Reshaping a nanobody against human protocadherin alpha-9

Our target was a cadherin domain of human protocadherin alpha-9, with this sequence: QLHYSVPEEAEHGTFVGRIAQDLGLELAELVPRLFQLDSKGRGDLLEVNLQNGILFVNSRIDREELCGRSAECSIHLEVIVDRPLQVFHVDVEVKDINDNPPVF

The binder was a nanobody, which began as: QVQLQESGGGLVQPGGSLRLSCAASGSDSRILIWGWYRQAPGKQREQVATINLKGRTYYADSVKGRFTISRDNAKNTVYLQMNSLKPEDTAVYYCNASVRSISGDLGDSWGQGTQVTVSS

Residues are numbered sequentially along each chain, with no antibody numbering scheme. Every structure and outcome here was predicted by a model, so each is plausible but unmeasured.

The site lay across several strands of the target and their neighbouring loops. It offered hydrophobic side chains in Leu34, Ile80, Leu85 and Val87, a polar Gln36, the acids Asp38, Glu78 and Asp82, and a basic Arg83. The nanobody met it with all three binding loops, CDR1 to CDR3. Each candidate was made from the best design so far, which I'll call the template, and was judged against it.

Bearing the Leu32→Ile substitution in CDR1, the binder was predicted to bind less strongly. Either residue rested against the target's Ile80 and made a backbone hydrogen bond to its Gln36. Elsewhere, the binder's Ser98 lost touch with target Leu85, while its framework Gln47 gained packing on target Arg83. Branching next to the backbone may have suited the loop less well, but the contacts gave no clear explanation.

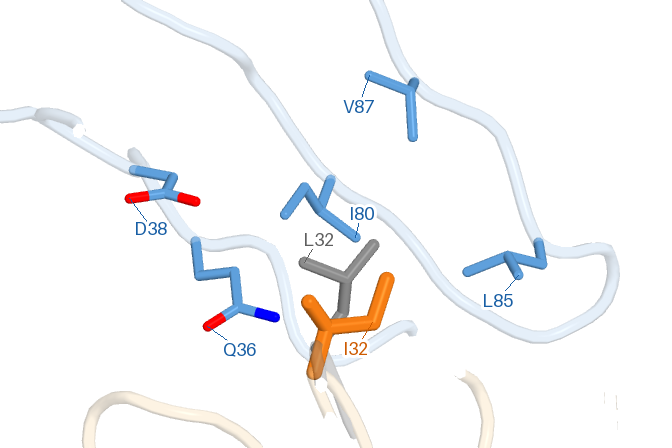
Leu32→Ile near target Gln36, Ile80 and Leu85, with the old side chain in gray, the new one in orange and target residues in blue. Only one of the repeated predictions is pictured each time, with dashes for its possible hydrogen bonds; the description keeps to bonds found in a majority of the models.

Now consider Leu106→Ile in CDR3, which left predicted binding about where it was. Both isomers covered the target's Leu85 and Val87, so this hydrophobic patch seemed to accept either shape. The starting design remained the template.

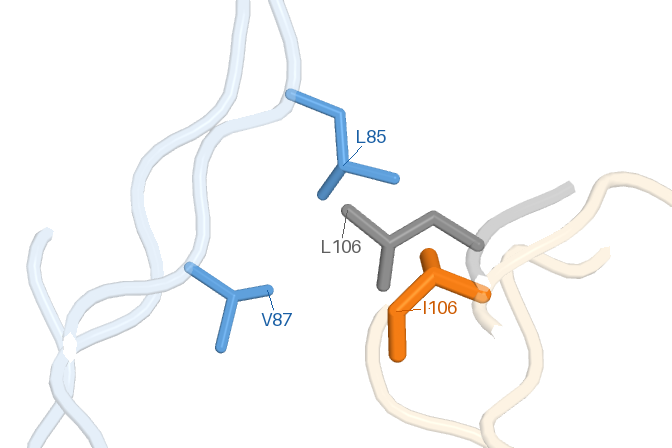
Leu106→Ile beside target Leu85 and Val87.

With Arg30→Lys, Thr50→Tyr, Ser98→Ile and Leu106→Gly together, modelled engagement of the target waned sharply. The candidate could not be placed reliably, so there were no new contacts to read. In the template, Arg30 had formed a salt bridge with target Asp38, and Leu106 had covered a patch that glycine has no side chain to reach. Either change could have hurt, as could the other two.

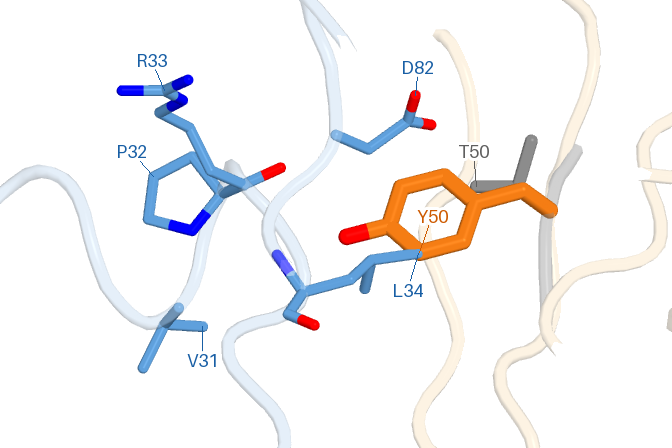
Thr50→Tyr, overlaid on the template's pose, with target Pro32, Leu34 and Asp82.

The Asn52→Gln candidate, altered in CDR2, came out roughly level in predicted affinity. The longer amide kept the hydrogen bond to the backbone of target Leu34 and still lay against that residue and Gln36. The binder's Ile33 and Thr50 gained packing on target Leu34, but its Tyr58 let go of target Arg83. Such shifts may have cancelled out, and the substitution was not kept.

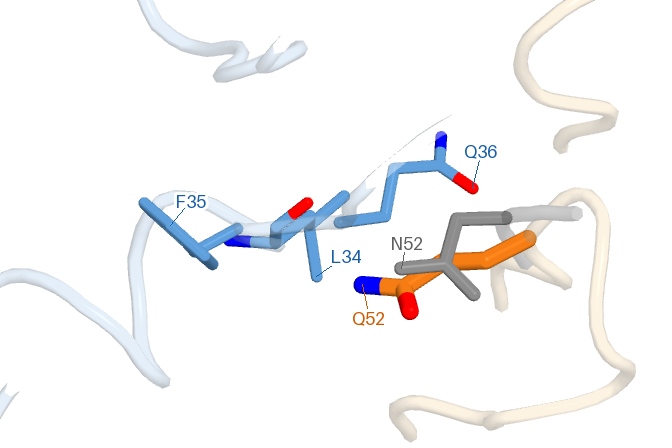
Asn52→Gln alongside target Leu34, Phe35 and Gln36.

In the candidate with Arg30→Ser, Ile33→Arg, Thr57→Gln and Arg100→Tyr, predicted recognition was far poorer than in the template, and no dependable complex emerged. Two of these changes removed the arginines that had paired with target Asp38 and Glu78. Another put a long, charged side chain where the compact Ile33 had leaned on target Asp82. Losing the charge pairs was a plausible cause, though not an isolated one.

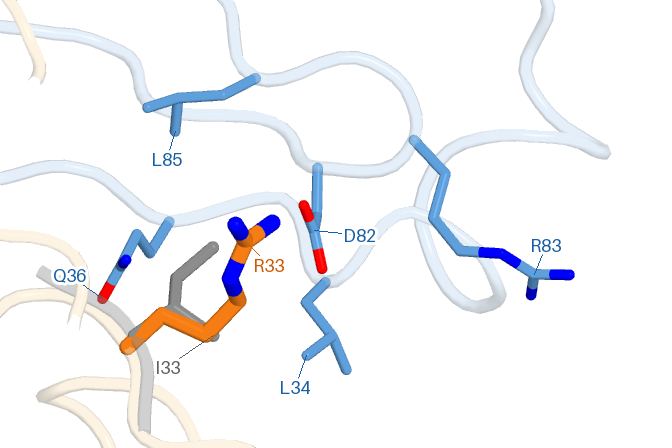
Ile33→Arg, superimposed on the template's pose, near target Leu34, Asp82 and Arg83.

Carrying Ser98→Lys in CDR3, the binder was predicted to bind more strongly. Serine had touched only the target's Leu85. Lysine kept that contact and reached target Asp82, packing against it and forming a salt bridge, while the binder's Arg100 gained a bridge to target Asp38. Lysine seemed well matched to this spot, with a hydrocarbon stem for the leucine and a positive tip for the acid. This candidate became the template.

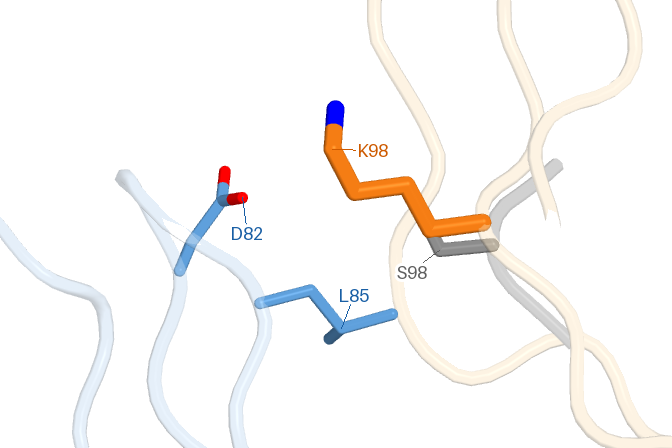
Ser98→Lys with target Asp82 and Leu85.

Take next Arg30→Ser, Thr50→Ile, Leu53→Ile and Tyr58→His, which together worsened computed binding. Serine gave up the salt bridge to target Asp38. Histidine kept tyrosine's contact with target Pro32 but lost those with Leu34 and Arg83, and the backbone hydrogen bonds from binder positions 32 and 53 to target Gln36 disappeared. New contacts, including the binder's Ile50 against target Leu34, apparently did not make up the difference.

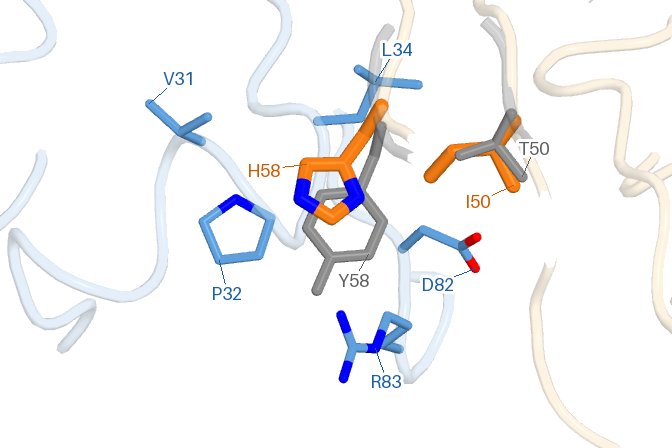
Tyr58→His and Thr50→Ile near target Pro32, Leu34 and Arg83.

After Leu32→His, Lys54→Glu, Arg56→Lys and Tyr58→Arg, predicted engagement fell steeply, and the model found no convincing pose. The template's Lys54 had paired with target Glu47, so glutamate there might have been repelled. Likewise, an arginine at binder position 58 would have faced target Arg83, and histidine offered target Ile80 a more polar partner than leucine had. All of that was inference from the old contacts.

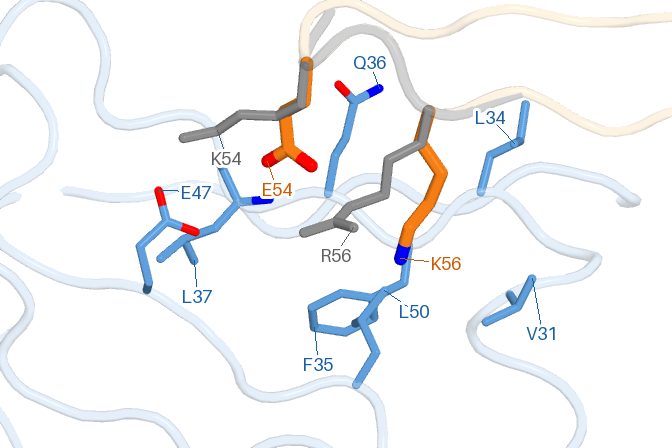
Lys54→Glu and Arg56→Lys, laid over the template's pose, with target Gln36, Glu47 and Leu50.

The candidate combining Ile33→Asn, Asn52→Lys, Leu53→Lys and Tyr58→Phe showed a large loss of predicted affinity. Its position on the target was also unresolved. The binder's Asn52 and Leu53 had sat closely along target Leu34 and Gln36, an uncharged surface that may have been a poor home for two lysines. The nonpolar side chain at binder position 33 vanished at the same time, so the cause stayed open.

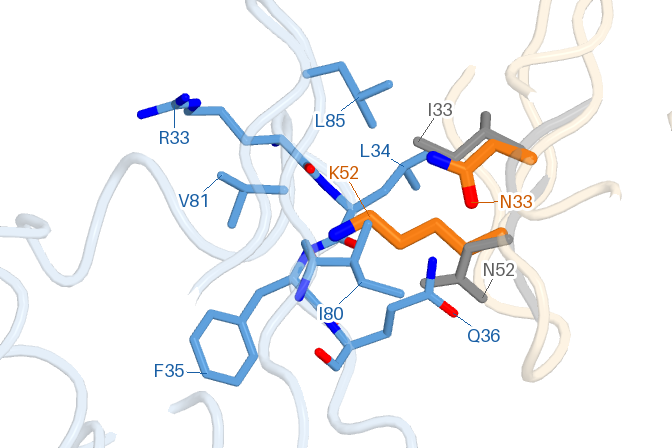
Asn52→Lys and Ile33→Asn, overlaid on the template's pose, near target Leu34, Gln36 and Ile80.

In the candidate with Thr50→Asp, Leu53→Trp, Lys98→His and Arg100→Glu, modelled recognition about equalled the template's. Aspartate formed a salt bridge with target Arg83, and glutamate formed one with target Lys40, but they also sat near the target's like-charged Asp82 and Glu78, respectively. Histidine held target Asp82 by a hydrogen bond in place of the salt bridge, and tryptophan spread over target Gln36, Asp38 and Ile80. Gains and losses seemed to balance, and the template stood.

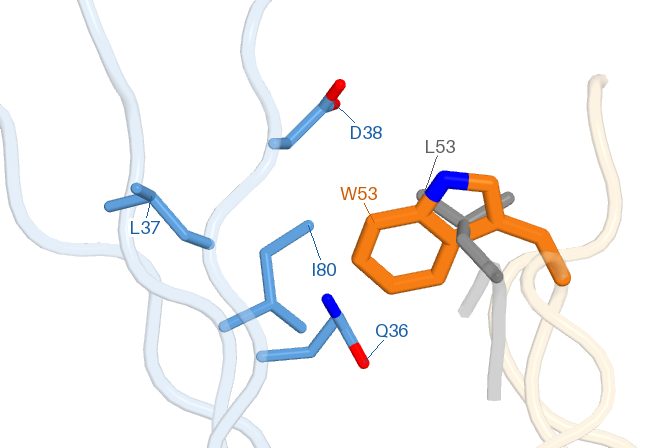
Leu53→Trp with target Gln36, Asp38 and Ile80.

Bearing Tyr58→Phe alone, the binder was expected to bind with much the same strength. Removing the hydroxyl cost the hydrogen bond to target Arg83, yet the ring still lay against that residue and the target's Pro32 and Leu34. The bridge from binder Arg100 to target Asp38 went too. Neither polar contact therefore looked essential, though the template kept its tyrosine.

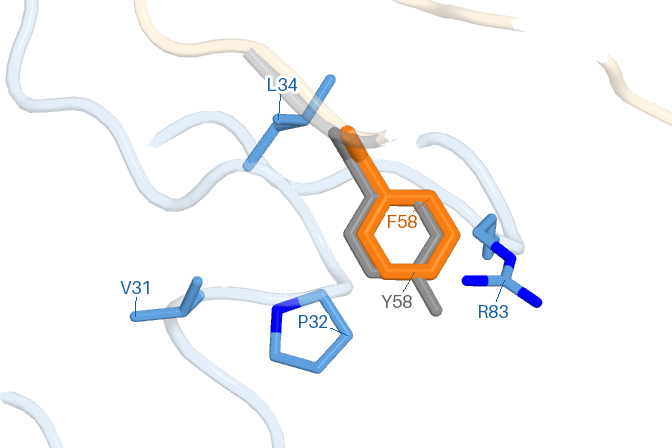
Tyr58→Phe beside target Pro32, Leu34 and Arg83.

Consider Ile51→Leu, Lys54→Phe, Arg100→Lys and Leu106→Ile, a combination that weakened predicted binding. Phenylalanine traded the salt bridge with target Glu47 for packing on Gln36 and Asp38. Where Arg100 had bridged both Asp38 and Glu78 of the target, lysine held only Glu78 and sat near the positive Lys40. The binder's Ile106 no longer reached target Val87, while its position 51 grazed target Leu34 as before. Several small losses may have added up.

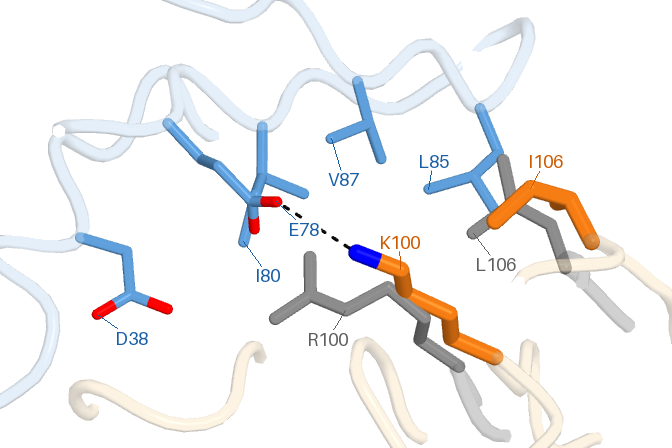
Arg100→Lys and Leu106→Ile with target Asp38, Glu78, Leu85 and Val87.

Computed engagement by the candidate with Arg30→Lys, Leu32→Tyr, Ile33→Lys and Arg100→Lys dropped drastically, leaving no trustworthy structure of the complex. Lysine preserved the charge of each arginine, but not the broad guanidinium group that had met the target's acids. Tyrosine added bulk beside target Ile80, and binder position 33 again lost its hydrophobic residue. I could not separate these possible causes.

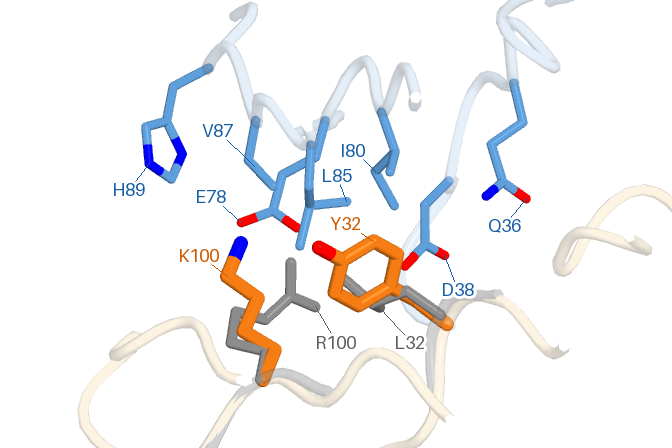
Arg100→Lys and Leu32→Tyr, superimposed on the template's pose, near target Asp38, Glu78 and Ile80.

On its own, Thr50→Tyr brought a loss of predicted affinity. Threonine had only brushed the target's Leu34 and Asp82, whereas tyrosine pressed against its Leu34 and Arg83. However, the binder's Asn52 and Tyr58 both lost their packing on target Leu34, and Tyr58 lost its hydrogen bond to target Arg83. The large ring seemed to make its contacts at its neighbours' expense.

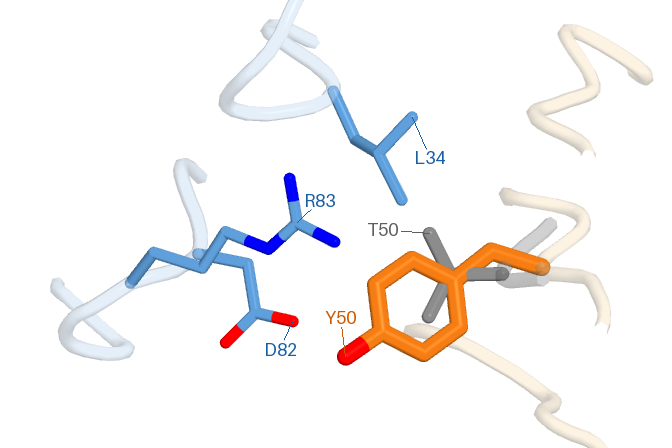
Thr50→Tyr with target Leu34, Asp82 and Arg83.

In the candidate with Leu53→Met and Val99→Trp, predicted recognition improved over the template. Methionine kept the backbone hydrogen bond and the packing with target Gln36, and its flexible chain also reached Asp38. Binder position 99 made no lasting contact as either valine or tryptophan, so any effect there was probably indirect, perhaps through the shape of CDR3. The binder's Tyr58 actually lost its contacts with target Leu34 and Arg83, leaving the gain only partly explained. Both substitutions passed into the template.

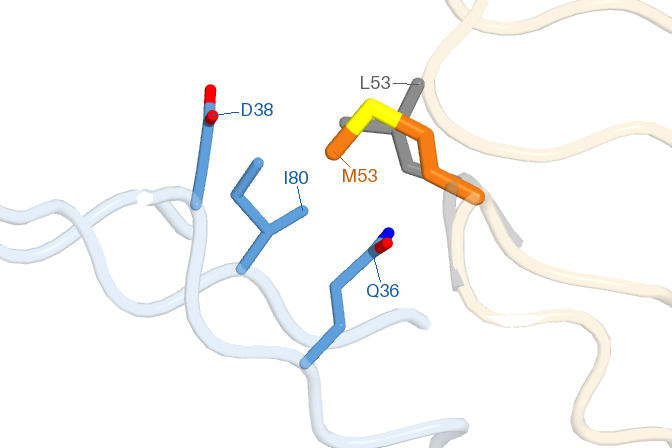
Leu53→Met near target Gln36, Asp38 and Ile80.

Carrying Met53→Thr, Arg56→Glu, Thr57→Ala and Asp108→Glu, the binder was predicted to bind more strongly. Threonine gave up methionine's packing and made a hydrogen bond to target Gln36. Glu56 lost arginine's contact with target Leu50 and, like Ala57, only skimmed the target, while position 108 still had no steady partner. Around them, the binder's Leu32, Lys54 and Tyr58 gained packing on target Leu85, Gln36 and Leu34, respectively, although its Leu32 and Asn52 each lost a hydrogen bond involving backbone atoms. The loops may have settled into a better fit, but no single substitution could be credited. All four were kept.

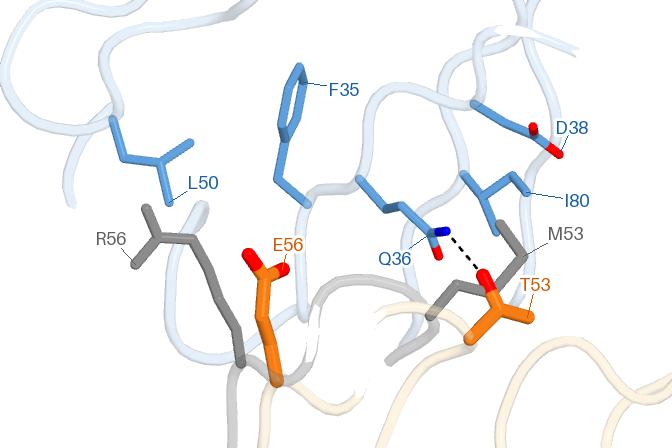
Met53→Thr and Arg56→Glu with target Phe35, Gln36, Asp38 and Leu50.

That candidate was the best overall, with a confidently modelled interface and a far better predicted result than the starting design. It differed from the start by Leu53→Thr, Arg56→Glu, Thr57→Ala, Ser98→Lys, Val99→Trp and Asp108→Glu.

Its sequence was: QVQLQESGGGLVQPGGSLRLSCAASGSDSRILIWGWYRQAPGKQREQVATINTKGEAYYADSVKGRFTISRDNAKNTVYLQMNSLKPEDTAVYYCNAKWRSISGDLGESWGQGTQVTVSS

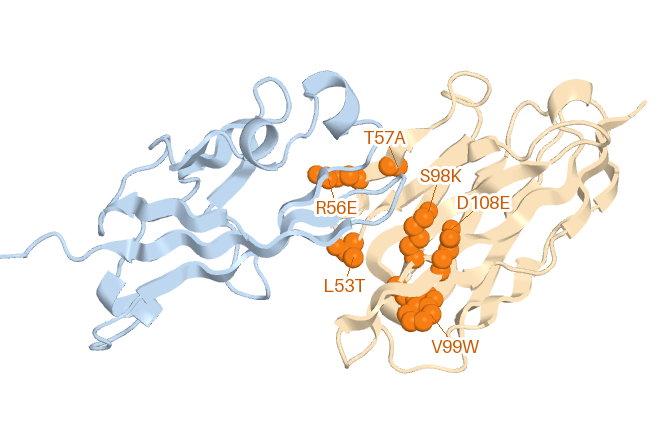
The whole final complex, with the target in pale blue, the binder in pale orange and the side chains that differ from the start as orange spheres.

So what did this target want from a binder? The predictions favored positive side chains facing its acids: the binder's Arg30 at Asp38, Arg100 at Glu78 and Lys98 at Asp82, the last being the only gain traced to a single substitution. They also favored nonpolar cover, with binder Leu32 over target Ile80 and Leu85, Ile33 against target Asp82, and leucine or isoleucine at position 106 over target Leu85 and Val87. In CDR2, they favored an amide at 52 and an uncharged residue such as threonine at 53 along target Leu34 and Gln36, with tyrosine or phenylalanine at 58 beside target Pro32. Hydrogen bonds from binder Lys54 to the backbone of target Leu37, and from binder Gln47 to target Arg83, completed the final interface.

The predictions argued directly against isoleucine at binder position 32 and a bulky tyrosine at 50. More tentatively, because these changes came only in groups, they argued against replacing the binder's Arg30, putting a polar or charged residue at 33, giving up Lys54, or placing lysines at 52 and 53.